Q: A glycine flanked by aspartate and valine marks one loop of the site on this target, the molybdopterin synthase sulfur carrier subunit from Alphaproteobacteria.

The target is: MAKVKVTLTTGTALQFTDGATEVHVEARNADQMVKALEARFPGLGTAIEQTMSIAIDGVILPDAFLEKVDEDSEISILPKIGGGKKISNSKTY

The starting 86-residue minibinder is: SLKERAFLKFLPRLRQDFINVLQSGNRALIRKMANSLKSDKYKRAAARLVARLTAGLSEALQRELKAKYDKLISQVIDAFESFLNQ

Backbone model:
């Protein structure tokens, strides 16, 4: 187990961690990390699985649970913009 | 192959996630990610991810898909740094 630092956007922090944008949990991989975040901040782990992306050292993962993490990992939780986005020019022309 | 198609579907989702970060205007997050994307830790982690996602494809195809991934990341770094210089 390693103590990993997880960076949240301000909005995510206000919703789940009382405003703390950097939090620490014990984990060896991303699955353990998400579970530890859920245990410490009810609702956060579920939100990550359902609506967010995880970046580890700048790599956004197609799925989070197999990737190793350690105390040197740079981890960010990336919320989706606008939540239930319906119309967007998300493709650039 | 199914694996090649899955990788090619992953790239636009990845681009969209980076676009979402940029559009958030969150300077602290954008700076953190730009620094991460330029680090040696990123280069090693990205190589492992791409190798895993393309394992079993021909070596030529693996190199082609890796090049597409790297080009996307280079474009993201440029966009993030442009934002941060405003």

How are its variants judged?

A: All structures and binding effects here come from computation, not experiment. Each variant is compared with the parent sequence, the best design so far.

Q: Does binding survive Q23E intact?

A: Yes, it is predicted to. The mutation adds a negative charge to binder helix 1, but neither version has a reliable placement on the target to interpret. Gln23 stays.

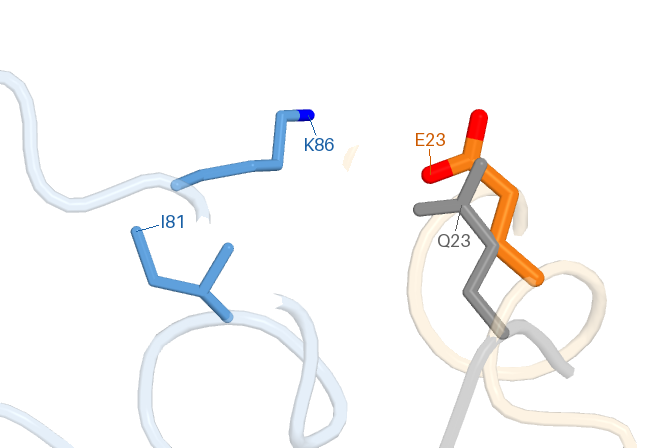
Q23E near target Ile81 and Lys86, with the old side chain gray, the new one orange and target residues blue. In every panel, a dashed line is a polar contact in that particular model; only those that persist from model to model count as bonds in the text.

Q: Gain, loss or no change from L29Q with L53F?

A: A predicted loss. Binder helix 2 trades leucine for a polar amide, and helix 3 gains an aromatic ring. With both changed and no dependable pose, neither can be singled out.

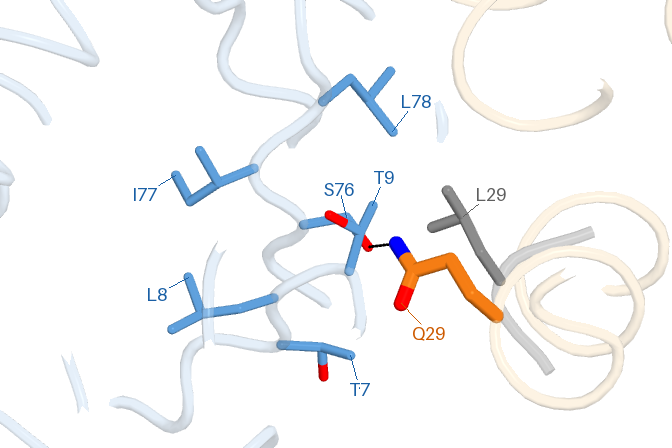
L29Q near target Thr7, Thr9 and Leu78.

Q: Would the Q23V variant bind more weakly than the parent sequence, or more strongly?

A: Probably neither; they are modelled as roughly equal. The pose remains uncertain, and a small hydrophobic side chain offers no more here than glutamate.

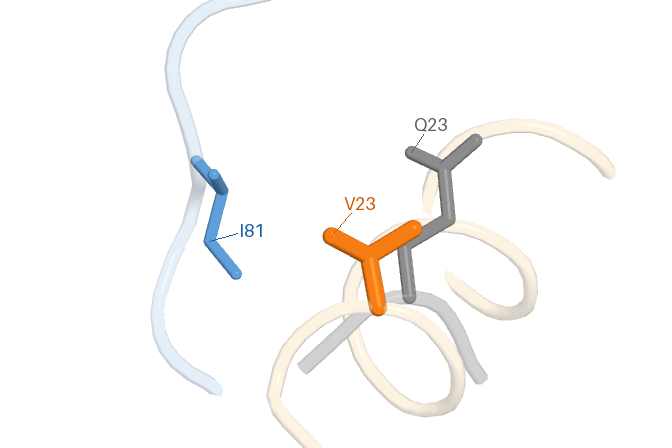
Q23V near target Ile81.

Q: What would you expect from L14F?

A: Expect weaker binding, likely. A ring replaces leucine on binder helix 1, and there are no trustworthy contacts to explain the drop.

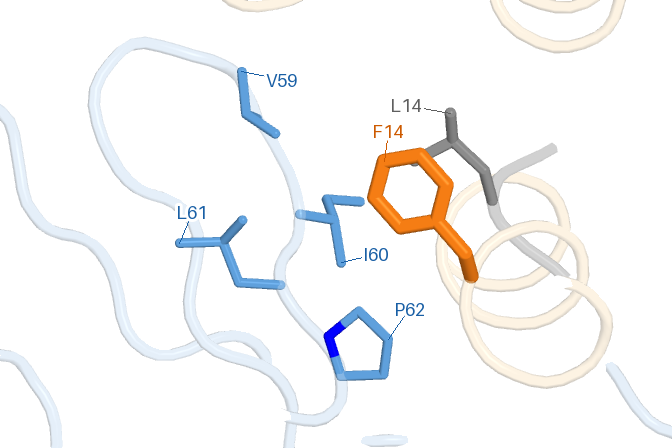
L14F near target Val59 through Pro62.

Q: Is S36A a neutral change?

A: Yes, as modelled. The parent sequence has no settled pose, while Ala36 on binder helix 2 only grazes target Asp57 and Gly58. Ser36 stays.

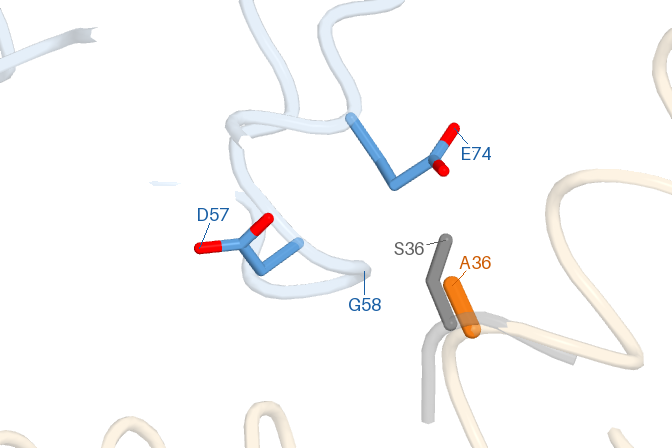
S36A near target Asp57, Gly58 and Glu74.

Q: Does binding survive L14Y?

A: Yes, predicted binding is about unchanged. Binder Tyr14 rests against target Ile60 and hydrogen-bonds to its backbone, yet shows no advantage over leucine, whose placement is uncertain.

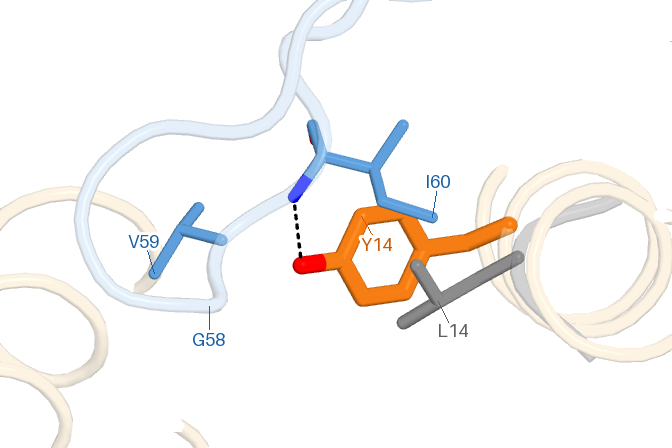
L14Y near target Gly58, Val59 and Ile60.

Q: Gain, loss or no change from L14I?

A: A computed gain, and this becomes the parent sequence. Where binder Leu14 has no reliable contacts, Ile14 packs against target Ile60. Since phenylalanine fares worse and tyrosine only ties, isoleucine's compact, beta-branched shape may matter more than bulk.

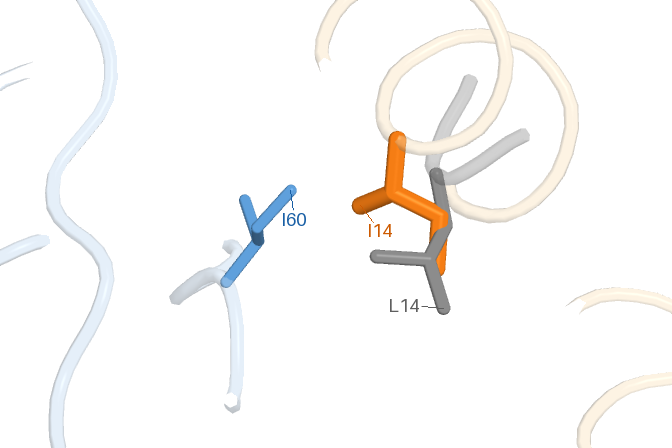
L14I near target Ile60.

Q: Would the K41W variant bind more weakly or more strongly?

A: Far more weakly, by prediction. Lys41 on binder helix 3 lies against target Asp57, forms a salt bridge with it and hydrogen-bonds to the target's Asp72 backbone. Tryptophan cannot supply that charge pairing, which may be why the variant has no settled pose.

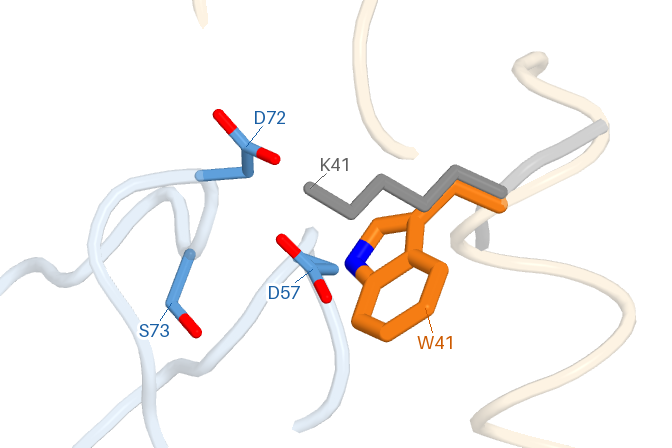
K41W laid onto the parent sequence's pose, near target Asp57, Asp72 and Ser73.

Q: What would you expect from L49A?

A: Expect weaker binding. Leu49 on binder helix 3 covers target Val59 and Pro62. Alanine is probably too short to reach this hydrophobic patch, and the binder's placement becomes uncertain.

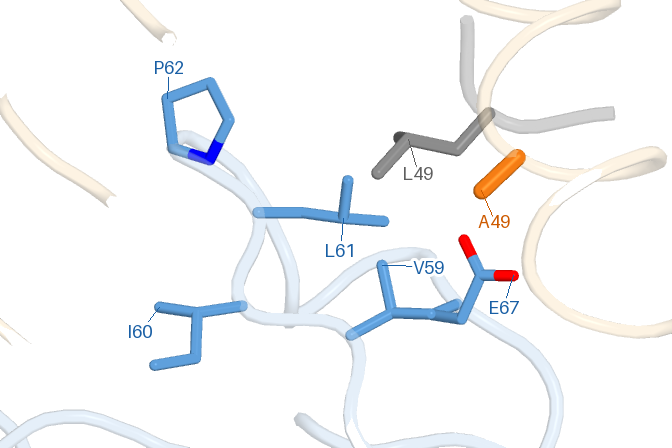
L49A near target Val59 through Pro62.

Q: Is L29F neutral as far as binding goes?

A: No, the predicted benefit is large, and it is carried forward. Leu29 on binder helix 2 only brushes target Thr9, Ser76 and Leu78. Phe29 packs against these and target Thr7 and Leu8, suggesting that its broad ring bridges both stretches of chain. Binder Asn26 also gains a hydrogen bond to target Thr10, and binder Arg13 no longer sits near the like charge of target Lys80.

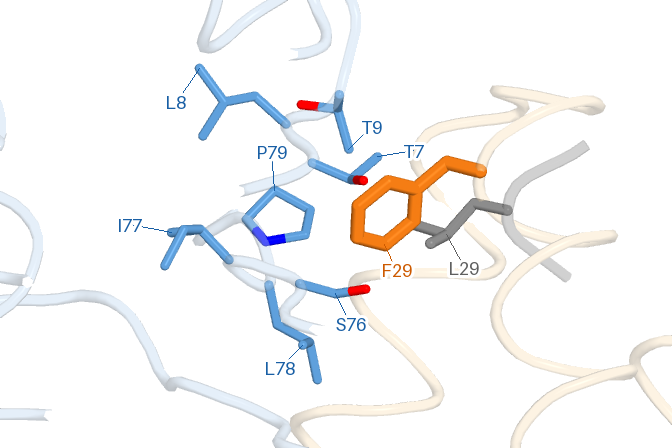
L29F near target Thr7 through Thr9 and Ser76 through Pro79.

Q: Does binding survive N26D with Y42H?

A: Yes, and it is predicted to improve, so both join the parent sequence. In a binder loop, Asp26 keeps asparagine's hydrogen bond to target Thr10, adds one to its backbone and packs against target Thr9. On binder helix 3, His42 retains tyrosine's packing against target Gly58 and Val59 and adds a hydrogen bond to the target's Asp57 backbone.

Elsewhere, binder Phe18 meets target Leu78 as binder Met33 leaves it, and binder Ser36 bonds to the target's Gly58 backbone. The new backbone bonds may explain the gain, but neither mutation can be credited alone.

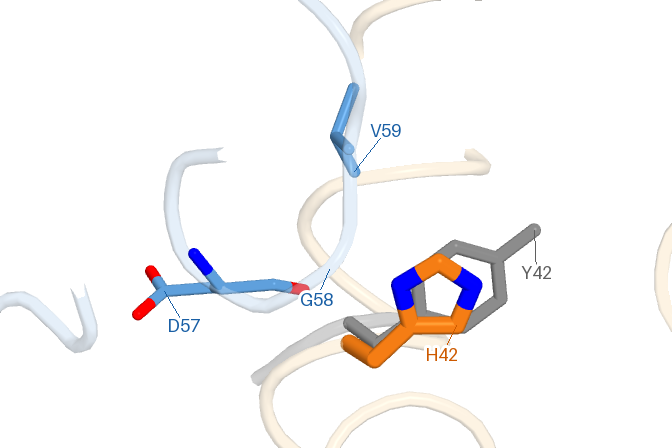
Y42H near target Asp57, Gly58 and Val59.

Q: Gain, loss or no change from R13L?

A: Essentially no predicted change. Arg13 on binder helix 1 hydrogen-bonds to the backbone of target Leu61 and Pro62. Leucine makes no lasting contact, and binder Leu49 loses target Pro62. The contacts do not explain why this costs so little. Arg13 stays.

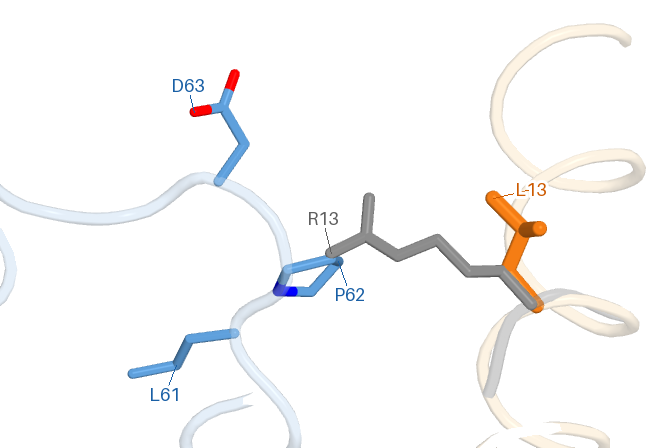
R13L near target Leu61, Pro62 and Asp63.

Q: Would the F10I variant bind more weakly or more strongly?

A: Probably neither; the predictions are about level, so Phe10 stays. Either side chain reaches target Pro62 from binder helix 1, suggesting that this nonpolar contact needs no aromatic ring.

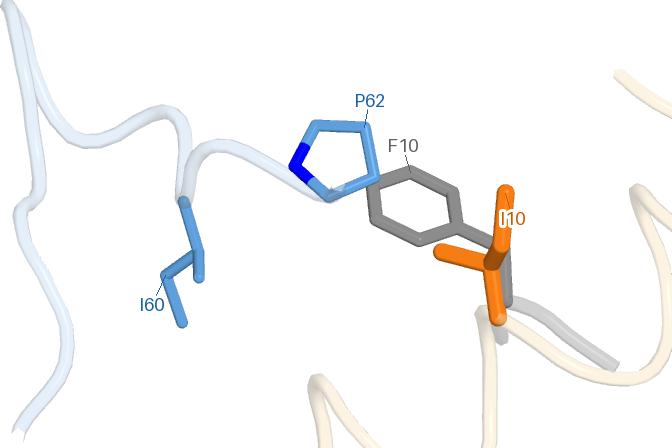
F10I near target Ile60 and Pro62.

Q: What would you expect from L37T?

A: Expect roughly unchanged binding. Leu37 on binder helix 2 rests on target Gly58, which the shorter threonine scarcely reaches. Binder Phe18 and Ser36 also lose contacts, perhaps offset by binder Phe29 meeting target Ile77 and binder Met33 meeting target Ala55 and Leu78. Leu37 stays.

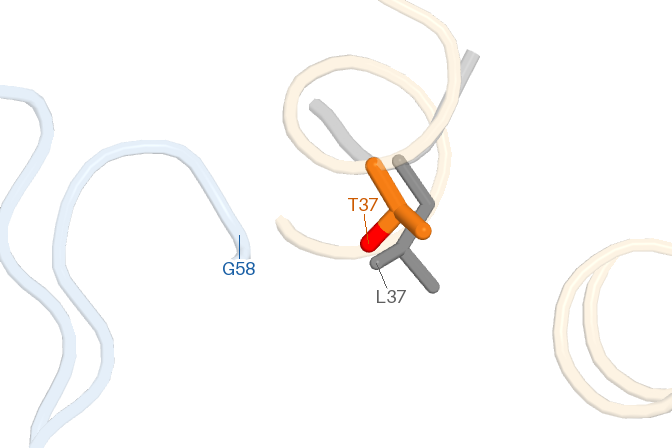
L37T near target Gly58.

Q: Is F29K a neutral change?

A: No, it is predicted to be highly detrimental. Of the ring's packing partners, binder Lys29 keeps only target Thr9, and binder Phe18, Asn20 and Asp26 lose packing too. Lysine's hydrogen bond to the target's Ile77 backbone and a new salt bridge from binder Asp17 to target Lys80 apparently cannot replace broad nonpolar coverage.

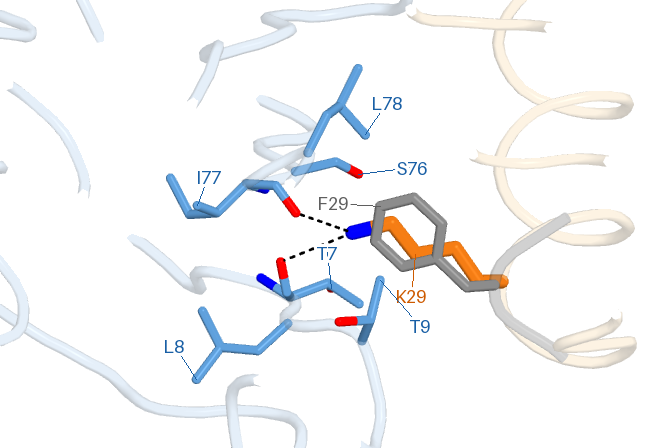
F29K near target Thr9, Ile77 and Leu78.

Q: Does binding survive S36W intact?

A: Yes, about level as modelled. Binder Ser36 hydrogen-bonds to target Glu74 and the Gly58 backbone, whereas tryptophan lies against target Thr7, Glu74 and Ser76. Binder Met33 replaces Phe29 on target Leu78, and binder Lys32 leaves target Thr7. The trade seems even, and Ser36 stays.

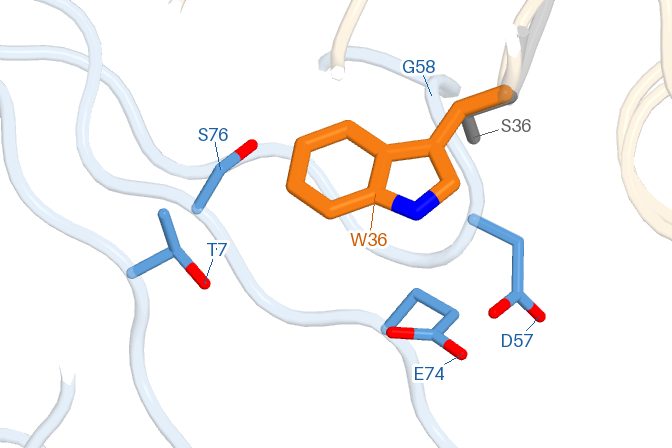
S36W near target Thr7, Gly58, Glu74 and Ser76.

Q: Gain, loss or no change from R13A?

A: No appreciable computed change, so the parent sequence stands. Alanine gives up arginine's bonds to the backbone of target Leu61 and Pro62, while binder Phe29 gains target Ile77 and binder Phe18 loses target Leu78. As with leucine, those bonds appear dispensable.

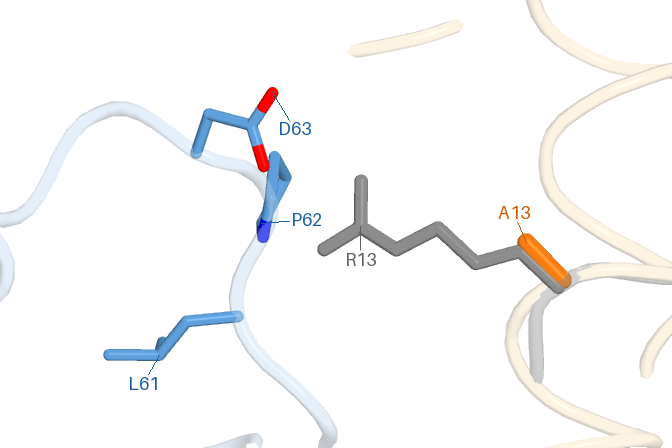
R13A near target Leu61, Pro62 and Asp63.

Q: Would a variant with D26L and S36P bind more weakly or more strongly?

A: Far more weakly, by prediction, with no dependable pose. Leucine cannot reproduce binder Asp26's hydrogen bonds to target Thr10, while proline removes binder Ser36's hydroxyl and may distort helix 2. Either or both could be responsible.

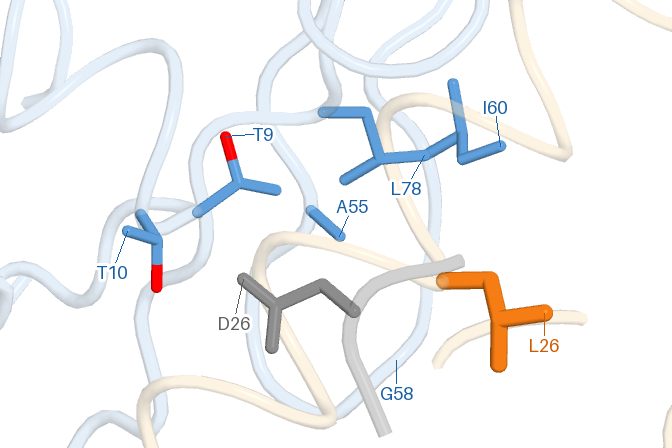
D26L laid onto the parent sequence's pose, with target Thr9 and Thr10.

Q: What would you expect from F18T?

A: Expect much the same binding. Phe18 on binder helix 1 contacts target Ile60 and Leu78, while threonine holds no steady contact. Other residues may compensate: binder Phe10, Asp17 and Phe29 pick up target Ile60, Leu78 and Ile77, respectively. Phe18 stays.

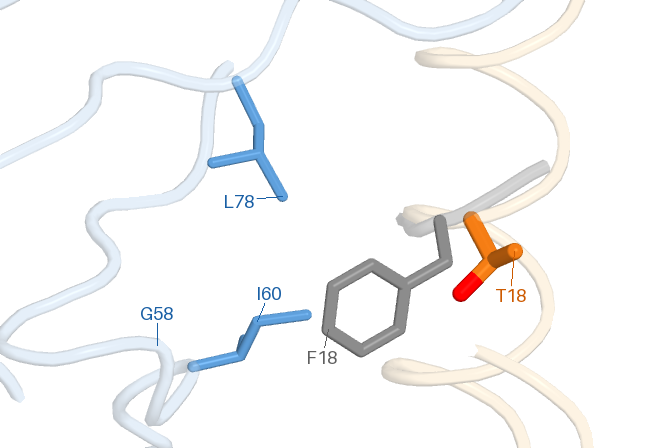
F18T near target Gly58, Ile60 and Leu78.

Q: Which design ranks best overall?

A: The one carrying L14I, N26D, L29F and Y42H. It is predicted to bind far better than the start, with a confidently modelled interface.

Its sequence is: SLKERAFLKFLPRIRQDFINVLQSGDRAFIRKMANSLKSDKHKRAAARLVARLTAGLSEALQRELKAKYDKLISQVIDAFESFLNQ

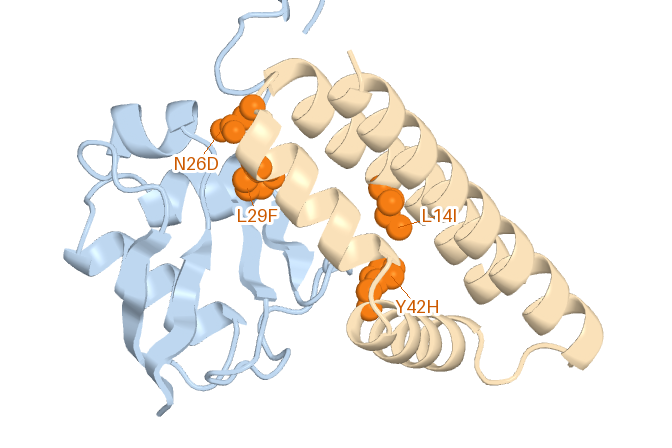
The final complex, with the target pale blue, the binder pale orange and side chains that differ from the start as orange spheres.

Q: What does this target want from a binder?

A: The predictions favor well-fitted hydrophobic packing supported by polar anchors. The packing comes from an aromatic ring at binder position 29 across target Thr7 to Thr9, Ser76 and Leu78, isoleucine at 14 against target Ile60, and leucine's reach at 49 over target Val59 and Pro62. The favored anchors are binder Lys41, whose positive charge meets target Asp57, and binder Asp26 and His42, assessed together, which hydrogen-bond to the target's backbone.

Binder positions 10, 13, 18, 23, 36 and 37 tolerate the single mutations tried, so a visible contact is not always an essential one. The predictions disfavor lysine at 29, tryptophan at 41, alanine at 49 and phenylalanine at 14, along with the pairs L29Q with L53F and D26L with S36P.